# Reshaping a nanobody against a Sphingobium YCII-related protein

The starting design is a nanobody (VHH) modelled against a helical patch on a YCII-related domain-containing protein from Sphingobium. Every structure and outcome here is computed, and none is measured.

Target sequence: MGTFVFEALDRPGMEARRLQARDLHRAYIRNTPTGMRCVLGGPLRERADGPMHGTLLVFEADNADDVRTFMANDPYQLADLFEMVTVWEWSLGLGHIVVG

Starting nanobody: EVQLVESGGGLVQAGGSLRLSCVASGITISGSLMAWYRQPPGNERDWVATIYKDKTNYADSVKGRFTVSRDNAKNTLYLQMNSLEPEDTATYYCWDVTRNIWGQGTLVTVSS

A model of the two together, with the target as the first chain:
């Protein structure tokens, strides 16, 4: 059991398509397999007032490959939004996750 | 020449059932993530259901009442809607999410 960051950056011009698929994506990541949970997530922007440009999600899971396998069928992935996808192992060093 | 065409909408009494169809032409939908959305009068378009291969997912508001399915031989997506309620009144759209192609919509009106 560990903590993993799913980081994805969109292809250019994908904000409208991302918004259209948002509910599908949100429903998908809330319905995880046993032993996996998405604990934190949201869109990435270059600027606070700019367009969405990617996705960052934090998972509790057994290993990074389980996250990669699960996210291969994420609606954003299947809609071909992403130019780059990376899964990182992560340790919380400062702060607290508030699940709300 | 690529299009999705919904049909099967109409007026139905609360508690009734309808089956919507979405027929694809110019593309084959078997490999796509397919979705149903609905737009209630005066509101935003809301997600209803998805199907990818043999896996389905549903919005909480329709789970247990609606079933999405696909007939690959007929290149057709279906939505079986049971136990309909007035709040299900909307224009229903199919969407090939993978190819980003929408249908024109079919109106469902549920009267009490």
């Amino acid at each position: 059991m560990g903590t993993f960051v799913f980081e994805a950056l969109d292809r250019p011009g994908m904000e409208a398509r991302r918004l259209q698929a948002r509910d599908l994506h949100r429903a998908y990541i809330r319905n995880t397999p046993t032993g996996m949970r998405c604990v934190l997530g949201g869109p990435l922007r270059e600027r606070a007032d700019g367009p969405m440009h990617g996705t960052l999600l934090v998972f509790e899971a057994d290993n990074a490959d389980d996250v990669r396998t699960f996210m291969a069928n994420d609606p954003y992935q299947l809609a071909d939004l992403f130019e780059m996808v990376t899964v990182w192992e992560w340790s919380l060093g400062l702060g607290h996750i508030v699940v709300g | 020449e690529v299009q999705l065409v919904e049909s099967g909408g109409g007026l139905v009494q609360a508690g009734g059932s309808l089956r919507l169809s979405c027929v694809a032409s110019g593309i084959t939908i078997s490999g796509s993530l397919m979705a149903w959305y609905r737009q209630p009068p005066g509101n935003e378009r809301d997600w209803v259901a998805t199907i990818y291969k043999d896996k389905t997912n549903y919005a909480d508001s329709v789970k247990g009442r609606f079933t999405v399915s696909r007939d690959n031989a007929k290149n057709t997506l279906y939505l079986q809607m049971n136990s309909l309620e007035p709040e299900d009144t909307a224009t229903y759209y199919c969407w090939d999410v993978t190819r980003n192609i929408w249908g024109q919509g079919t109106l469902v009106t549920v009267s009490s």

Residues are numbered sequentially along each chain, not by an antibody scheme.

The nanobody's framework supplies Y37, which hydrogen bonds to the backbone of target Q20 and rests on target L24, and W47, which covers target D23, L24 and A27. In CDR1, L33 meets target P75 and L78. In CDR2, T50 touches target L24, and Y52 lies against target N73 and L78. In CDR3, W95 covers target Q20 and A21, while V97 and N100 reach target R17.

Each trial makes substitutions in the running best, initially this design, and is compared with it.

## Trial 1: V97->Y

V97 in CDR3 hydrogen bonds through its backbone to target R17. Is the nanobody predicted to bind better with tyrosine here?

No, worse. The model no longer settles on a reliable pose. Tyrosine can offer the same backbone bond, so the likelier trouble is fitting a large ring where a compact valine sat.

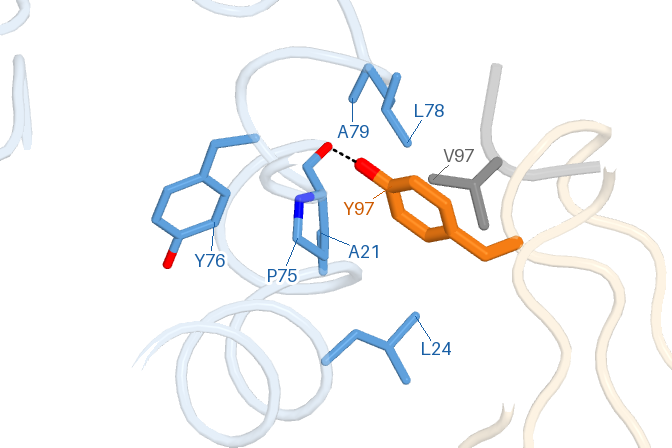
V97->Y near target A21, L24, P75, Y76, L78 and A79, with the old side chain gray, the new one orange and the target's residues blue. These views use one predicted model apiece and draw its polar contacts as dashes; the text goes by what most predictions agree on, which may be fewer bonds.

## Trial 2: Y52->F

Y52 in CDR2 rests against target N73 and L78. Would swapping the running best for the Y52->F variant improve the predicted hit?

No, it's a lateral change. Phenylalanine keeps the same partners, which suggests that the ring matters more than the hydroxyl in this setting. Tyrosine stays.

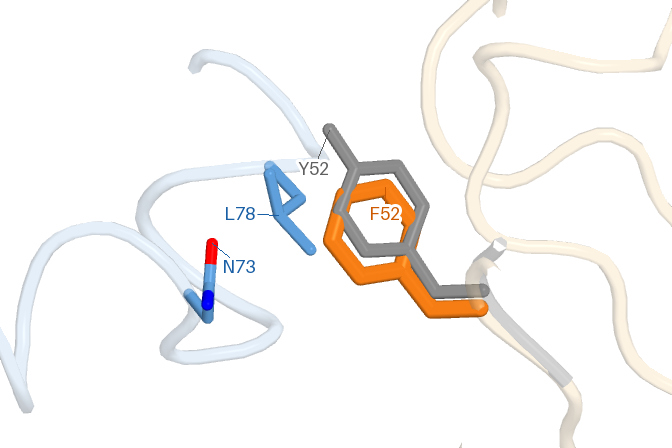
Y52->F beside target N73 and L78.

## Trial 3: L33->M and N100->D

L33 in CDR1 sits on target P75 and L78, and N100 in CDR3 leans on target R17. Do methionine and aspartate here disrupt the modelled association?

Yes, they do, and the pose becomes uncertain. An aspartate near an arginine looks attractive on paper, but this pairing cannot tell us what either substitution does alone.

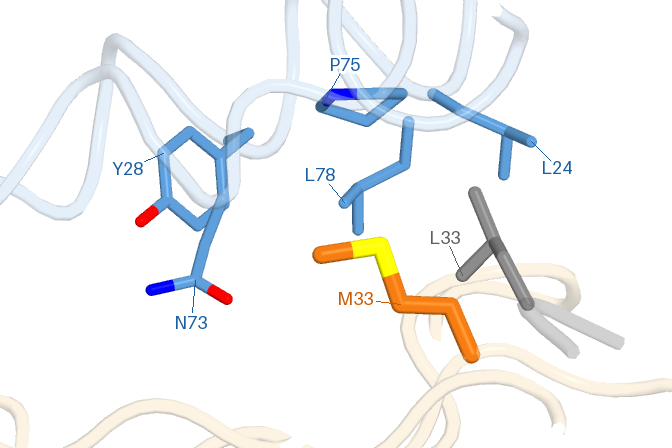
L33->M among target L24, Y28, N73, P75 and L78.

## Trial 4: L33->M

Here only L33, the contact with target P75 and L78, changes. Is binding predicted to be better with methionine?

No, worse, again without a dependable pose. This substitution is therefore enough to unsettle the starting design. Methionine is hydrophobic like leucine but longer and more flexible, and it may hold this patch less firmly with the present neighbours.

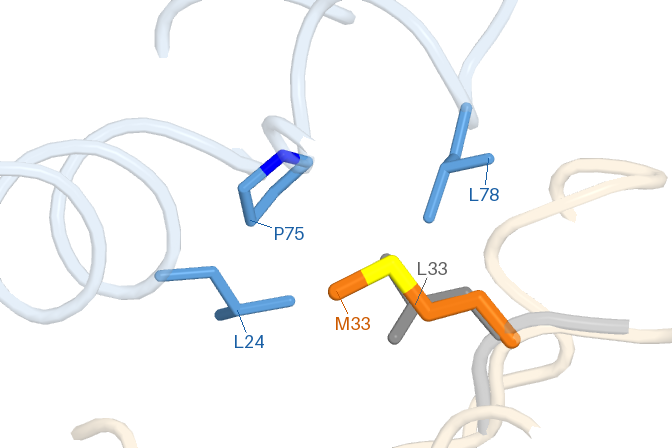
L33->M overlaid on the earlier pose, near target L24, P75 and L78.

## Trial 5: L33->D, Y52->Q and V97->T

L33 and Y52 together cover target N73, P75 and L78, while the backbone of V97 bonds to target R17. Would making all three more polar improve the predicted hit?

No, it's a setback, with no trustworthy placement on the target. Burying a charge against proline and leucine is usually costly, which makes D33 a suspect, although the lost ring at 52 or the threonine could also contribute.

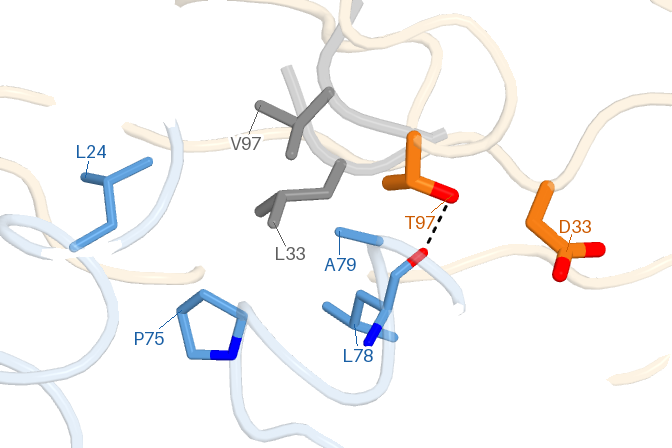
V97->T and L33->D near target L24, P75, L78 and A79.

## Trial 6: L33->T and T98->V

L33 lies on target P75 and L78, whereas T98 in CDR3 only grazes target R17 and L78. Does this pair of substitutions disrupt the predicted association?

Yes, association suffers and the pose is unresolved. Threonine may be too short and polar to replace leucine on this nonpolar patch, but its effect cannot be separated from the valine's.

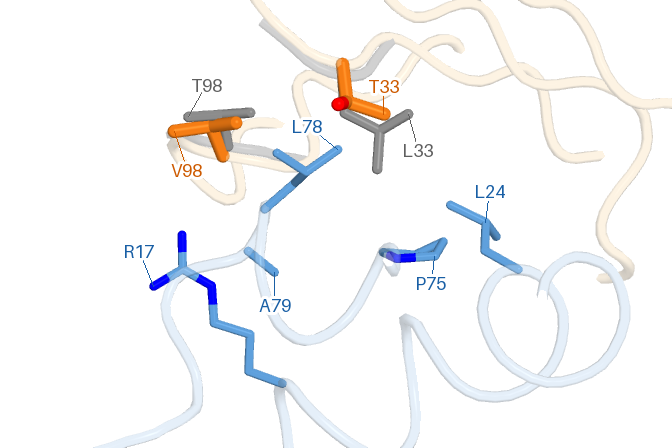
L33->T and T98->V overlaid on the earlier pose, near target R17, L24, P75, L78 and A79.

## Trial 7: N57->S and T98->I

N57 in CDR2 brushes target A27, Y28 and N31, and T98 brushes target R17 and L78. Is the nanobody expected to bind better with serine and isoleucine?

No, worse, and no convincing pose emerges. Such faint original contacts do not explain the loss. The running best is still the starting design.

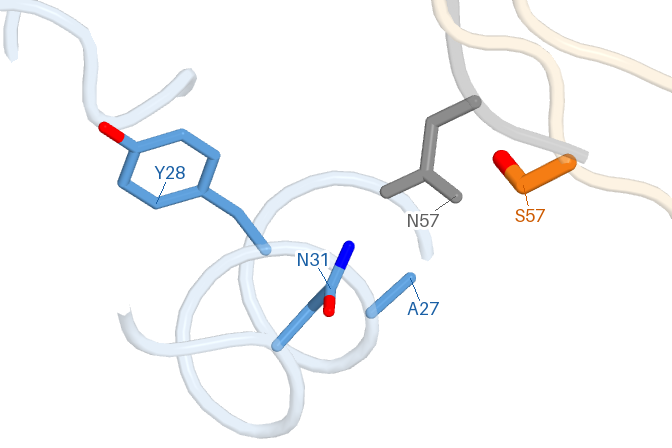
N57->S beside target A27, Y28 and N31.

## Trial 8: L33->M, N57->Y and T98->Q

L33 rests on target P75 and L78. N57 lies at the edge of target A27, Y28 and N31, and T98 at the edge of target R17 and L78. Would this variant improve the predicted hit?

Yes, it's an improvement, and all three substitutions carry forward. M33 keeps leucine's partners, Y57 settles onto target A27 and Y28, and Q98 onto target L78. The nanobody's Y52 also gains a hydrogen bond to target N73.

Longer side chains at 57 and 98 plausibly turn glancing contacts into useful ones, though neither is tested alone. Since M33 by itself did worse, its effect appears to depend on its company, or to be outweighed here.

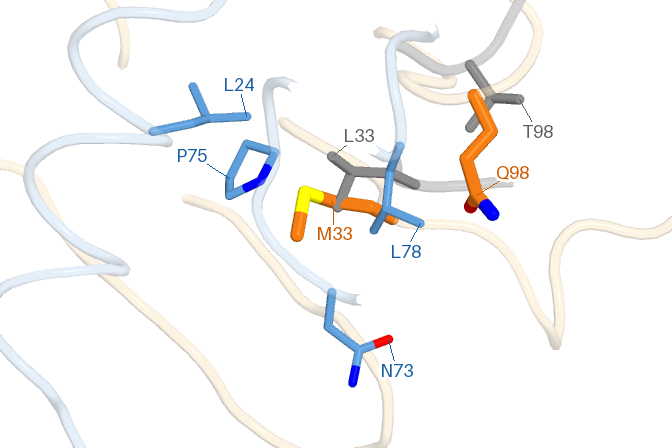
L33->M and T98->Q near target L24, N73, P75 and L78.

## Trial 9: M33->F, V97->F and Q98->F

In the running best, M33 touches target P75 and L78, V97 now touches target A79, and Q98 touches target L78. Does phenylalanine at all three positions disrupt the modelled association?

Yes, severely, leaving no reliable pose. The target surface here is nonpolar, but three rigid rings converging on it probably crowd one another or the helix.

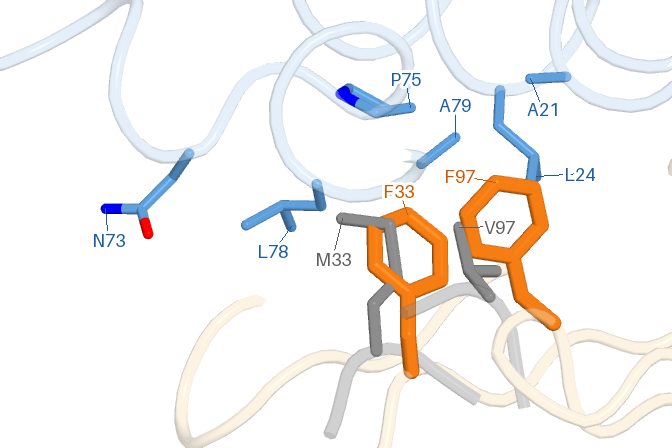
V97->F and M33->F near target A21, L24, N73, P75, L78 and A79.

## Trial 10: A35->R and Y57->I

A35 in CDR1 just reaches target L24, and Y57 lies across target A27 and Y28. Is binding predicted to be better with arginine and isoleucine?

No, far worse, and the model cannot place the nanobody with confidence. Arginine would bring bulk and charge into a small space beside a leucine. The shorter, branched isoleucine might also cover its patch poorly.

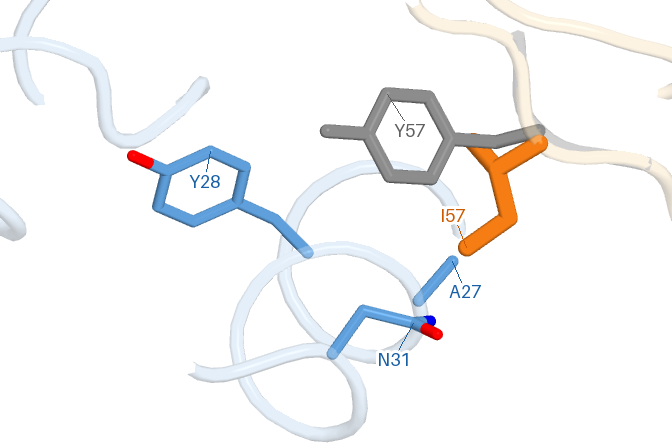
Y57->I overlaid on the earlier pose, beside target A27, Y28 and N31.

## Trial 11: T50->M and Y57->M

Within CDR2, T50 contacts target L24, and Y57 contacts target A27 and Y28. Would swapping the running best for the double methionine variant improve the predicted hit?

Yes, an improvement, and this becomes the running best. Both methionines keep their predecessors' partners, while the nanobody's Y37 shifts its packing from target L24 to Q20. Position 57 evidently need not be aromatic. A flexible nonpolar chain may mould well to this helix face, but the credit belongs to the pair.

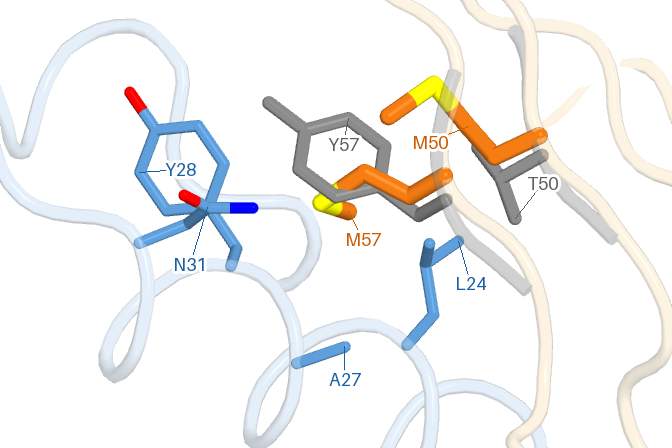
Y57->M and T50->M near target L24, A27, Y28 and N31.

## Trial 12: M50->A

M50 presses against target L24. Does trimming it to alanine disrupt the predicted association?

No, association is promoted, and A50 joins the running best. Alanine still touches target L24, the nanobody's M57 now reaches that leucine too, and V97 adds contact with target L78. The small side chain probably leaves room for its neighbours to close around the target.

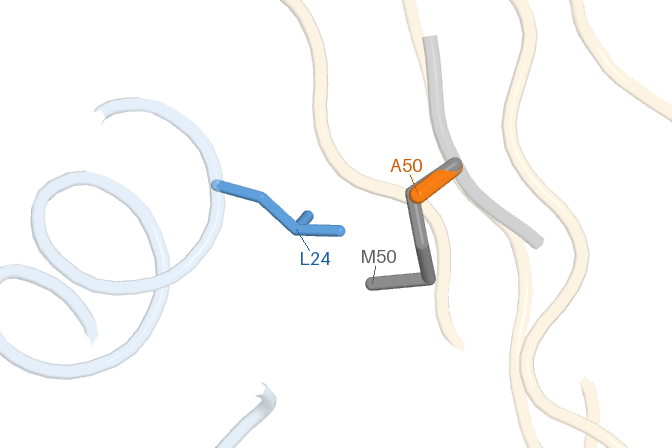
M50->A beside target L24.

## Trial 13: A35->V, V97->W and N100->W

A35 skims target L24, V97 sits on target L78 and A79, and N100 meets target R17. Is the nanobody predicted to bind better with all three enlarged?

No, far worse, even though the new side chains find partners. V35 rests on target L24, and W100 on target R17 and Q20. W97 spreads over target A21, L24, P75, L78 and A79 and hydrogen bonds to the backbone of P75.

The cost seems to fall elsewhere. The nanobody's Y37 loses its bond to the backbone of target Q20, W47 leaves target D23, and Q98 leaves target L78. The added bulk probably levers the nanobody out of its seat, so new contacts need not mean a better fit.

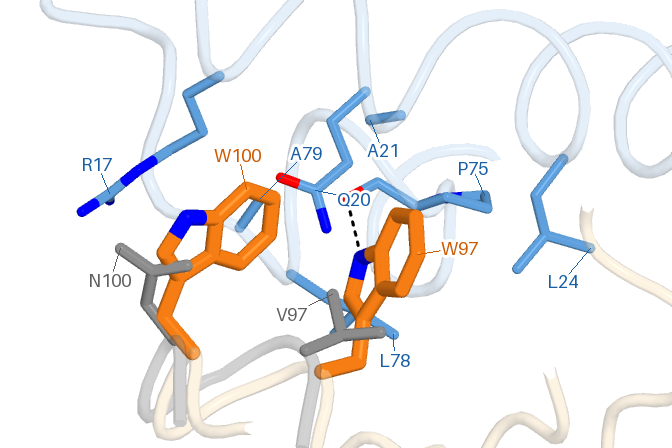
V97->W and N100->W among target R17, Q20, A21, L24, P75, L78 and A79.

## Trial 14: N100->D

N100 lies against the positively charged target R17. Would the aspartate variant improve the predicted hit?

No, it's a lateral change, and asparagine stays. D100 does form a salt bridge with target R17. The attraction may only repay the cost of drawing both charges away from water.

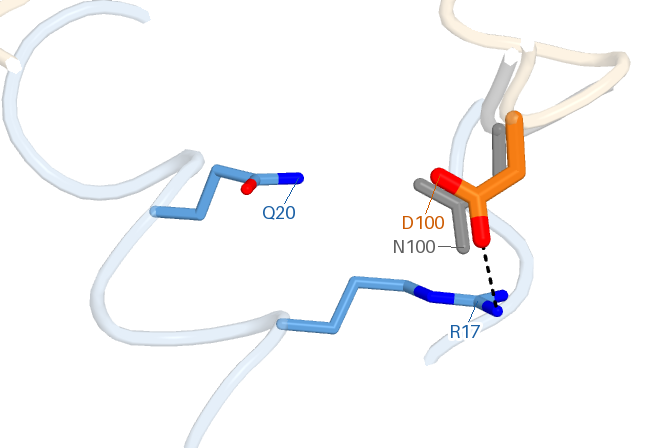
N100->D near target R17 and Q20.

## Trial 15: A35->R, Y52->D and N100->L

A35 lightly touches target L24, Y52 covers target N73 and L78, and N100 contacts target R17. Do these substitutions disrupt the modelled association?

Yes, heavily, and no credible pose remains. Both R35 and D52 would put charges beside target leucines, while L100 gives up a polar group next to arginine. Both variants containing R35 fare very badly, but neither isolates it.

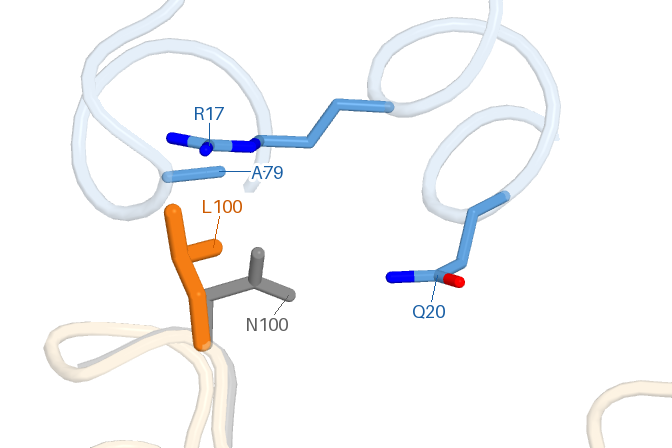
N100->L overlaid on the earlier pose, near target R17, Q20 and A79.

## Trial 16: Y52->W and N100->Y

Y52 spans target N73 and L78, and N100 rests on target R17. Is binding predicted to be better with tryptophan and tyrosine?

No, worse. Y100 keeps target R17 and adds a hydrogen bond to Q20, but W52 touches only target N73, and the nanobody's W95 loses its contact with target Q20. The larger rings may be displacing useful packing, though their separate effects are unknown.

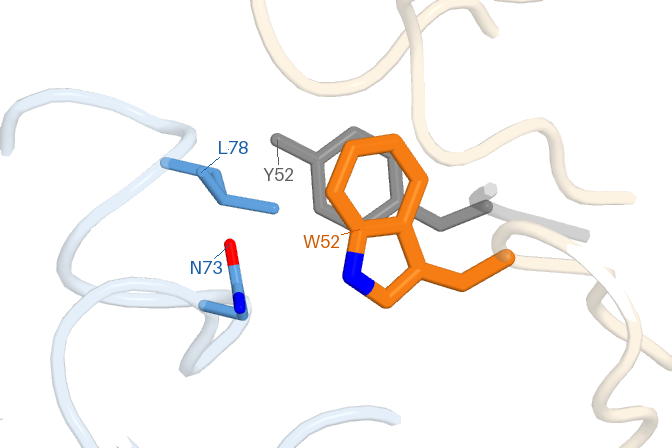
Y52->W beside target N73 and L78.

## The resulting nanobody

The best design is the one from trial 12, carrying L33->M, T50->A, N57->M and T98->Q. It is predicted to be far better than the start, and its interface is modelled with confidence.

Final nanobody: EVQLVESGGGLVQAGGSLRLSCVASGITISGSMMAWYRQPPGNERDWVAAIYKDKTMYADSVKGRFTVSRDNAKNTLYLQMNSLEPEDTATYYCWDVQRNIWGQGTLVTVSS

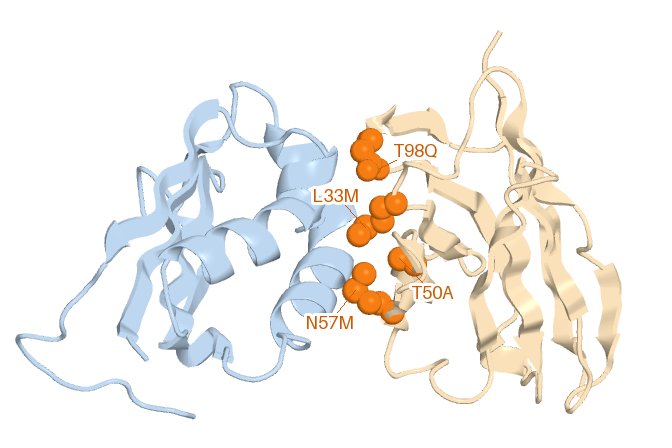
The whole final complex, with the target pale blue, the nanobody pale orange and the side chains that differ from the start as orange spheres.

## What this target wants from a binder

The predictions favor close, mostly nonpolar packing around target L24 and L78. The nanobody surrounds target L24 with M33, W47, A50 and M57. Small alanine is preferred to methionine at 50, while a long side chain at 57 reaches target A27 and Y28.

Around target L78, the favored arrangement has M33 also covering target P75, a tyrosine or phenylalanine ring at 52, compact V97 extending to target A79, and Q98 alongside. Methionine at 33 is supported only in combination with the other changes.

Target Q20 is held by a hydrogen bond from the nanobody's Y37 to its backbone and by packing from W95 and framework W102. Beside target R17, asparagine and aspartate at nanobody position 100 serve about equally.

The predictions argue against large rings at 97 and, less directly, against enlarging 35, putting charges beside the target's leucines, or adding bulk that displaces the contacts already in place.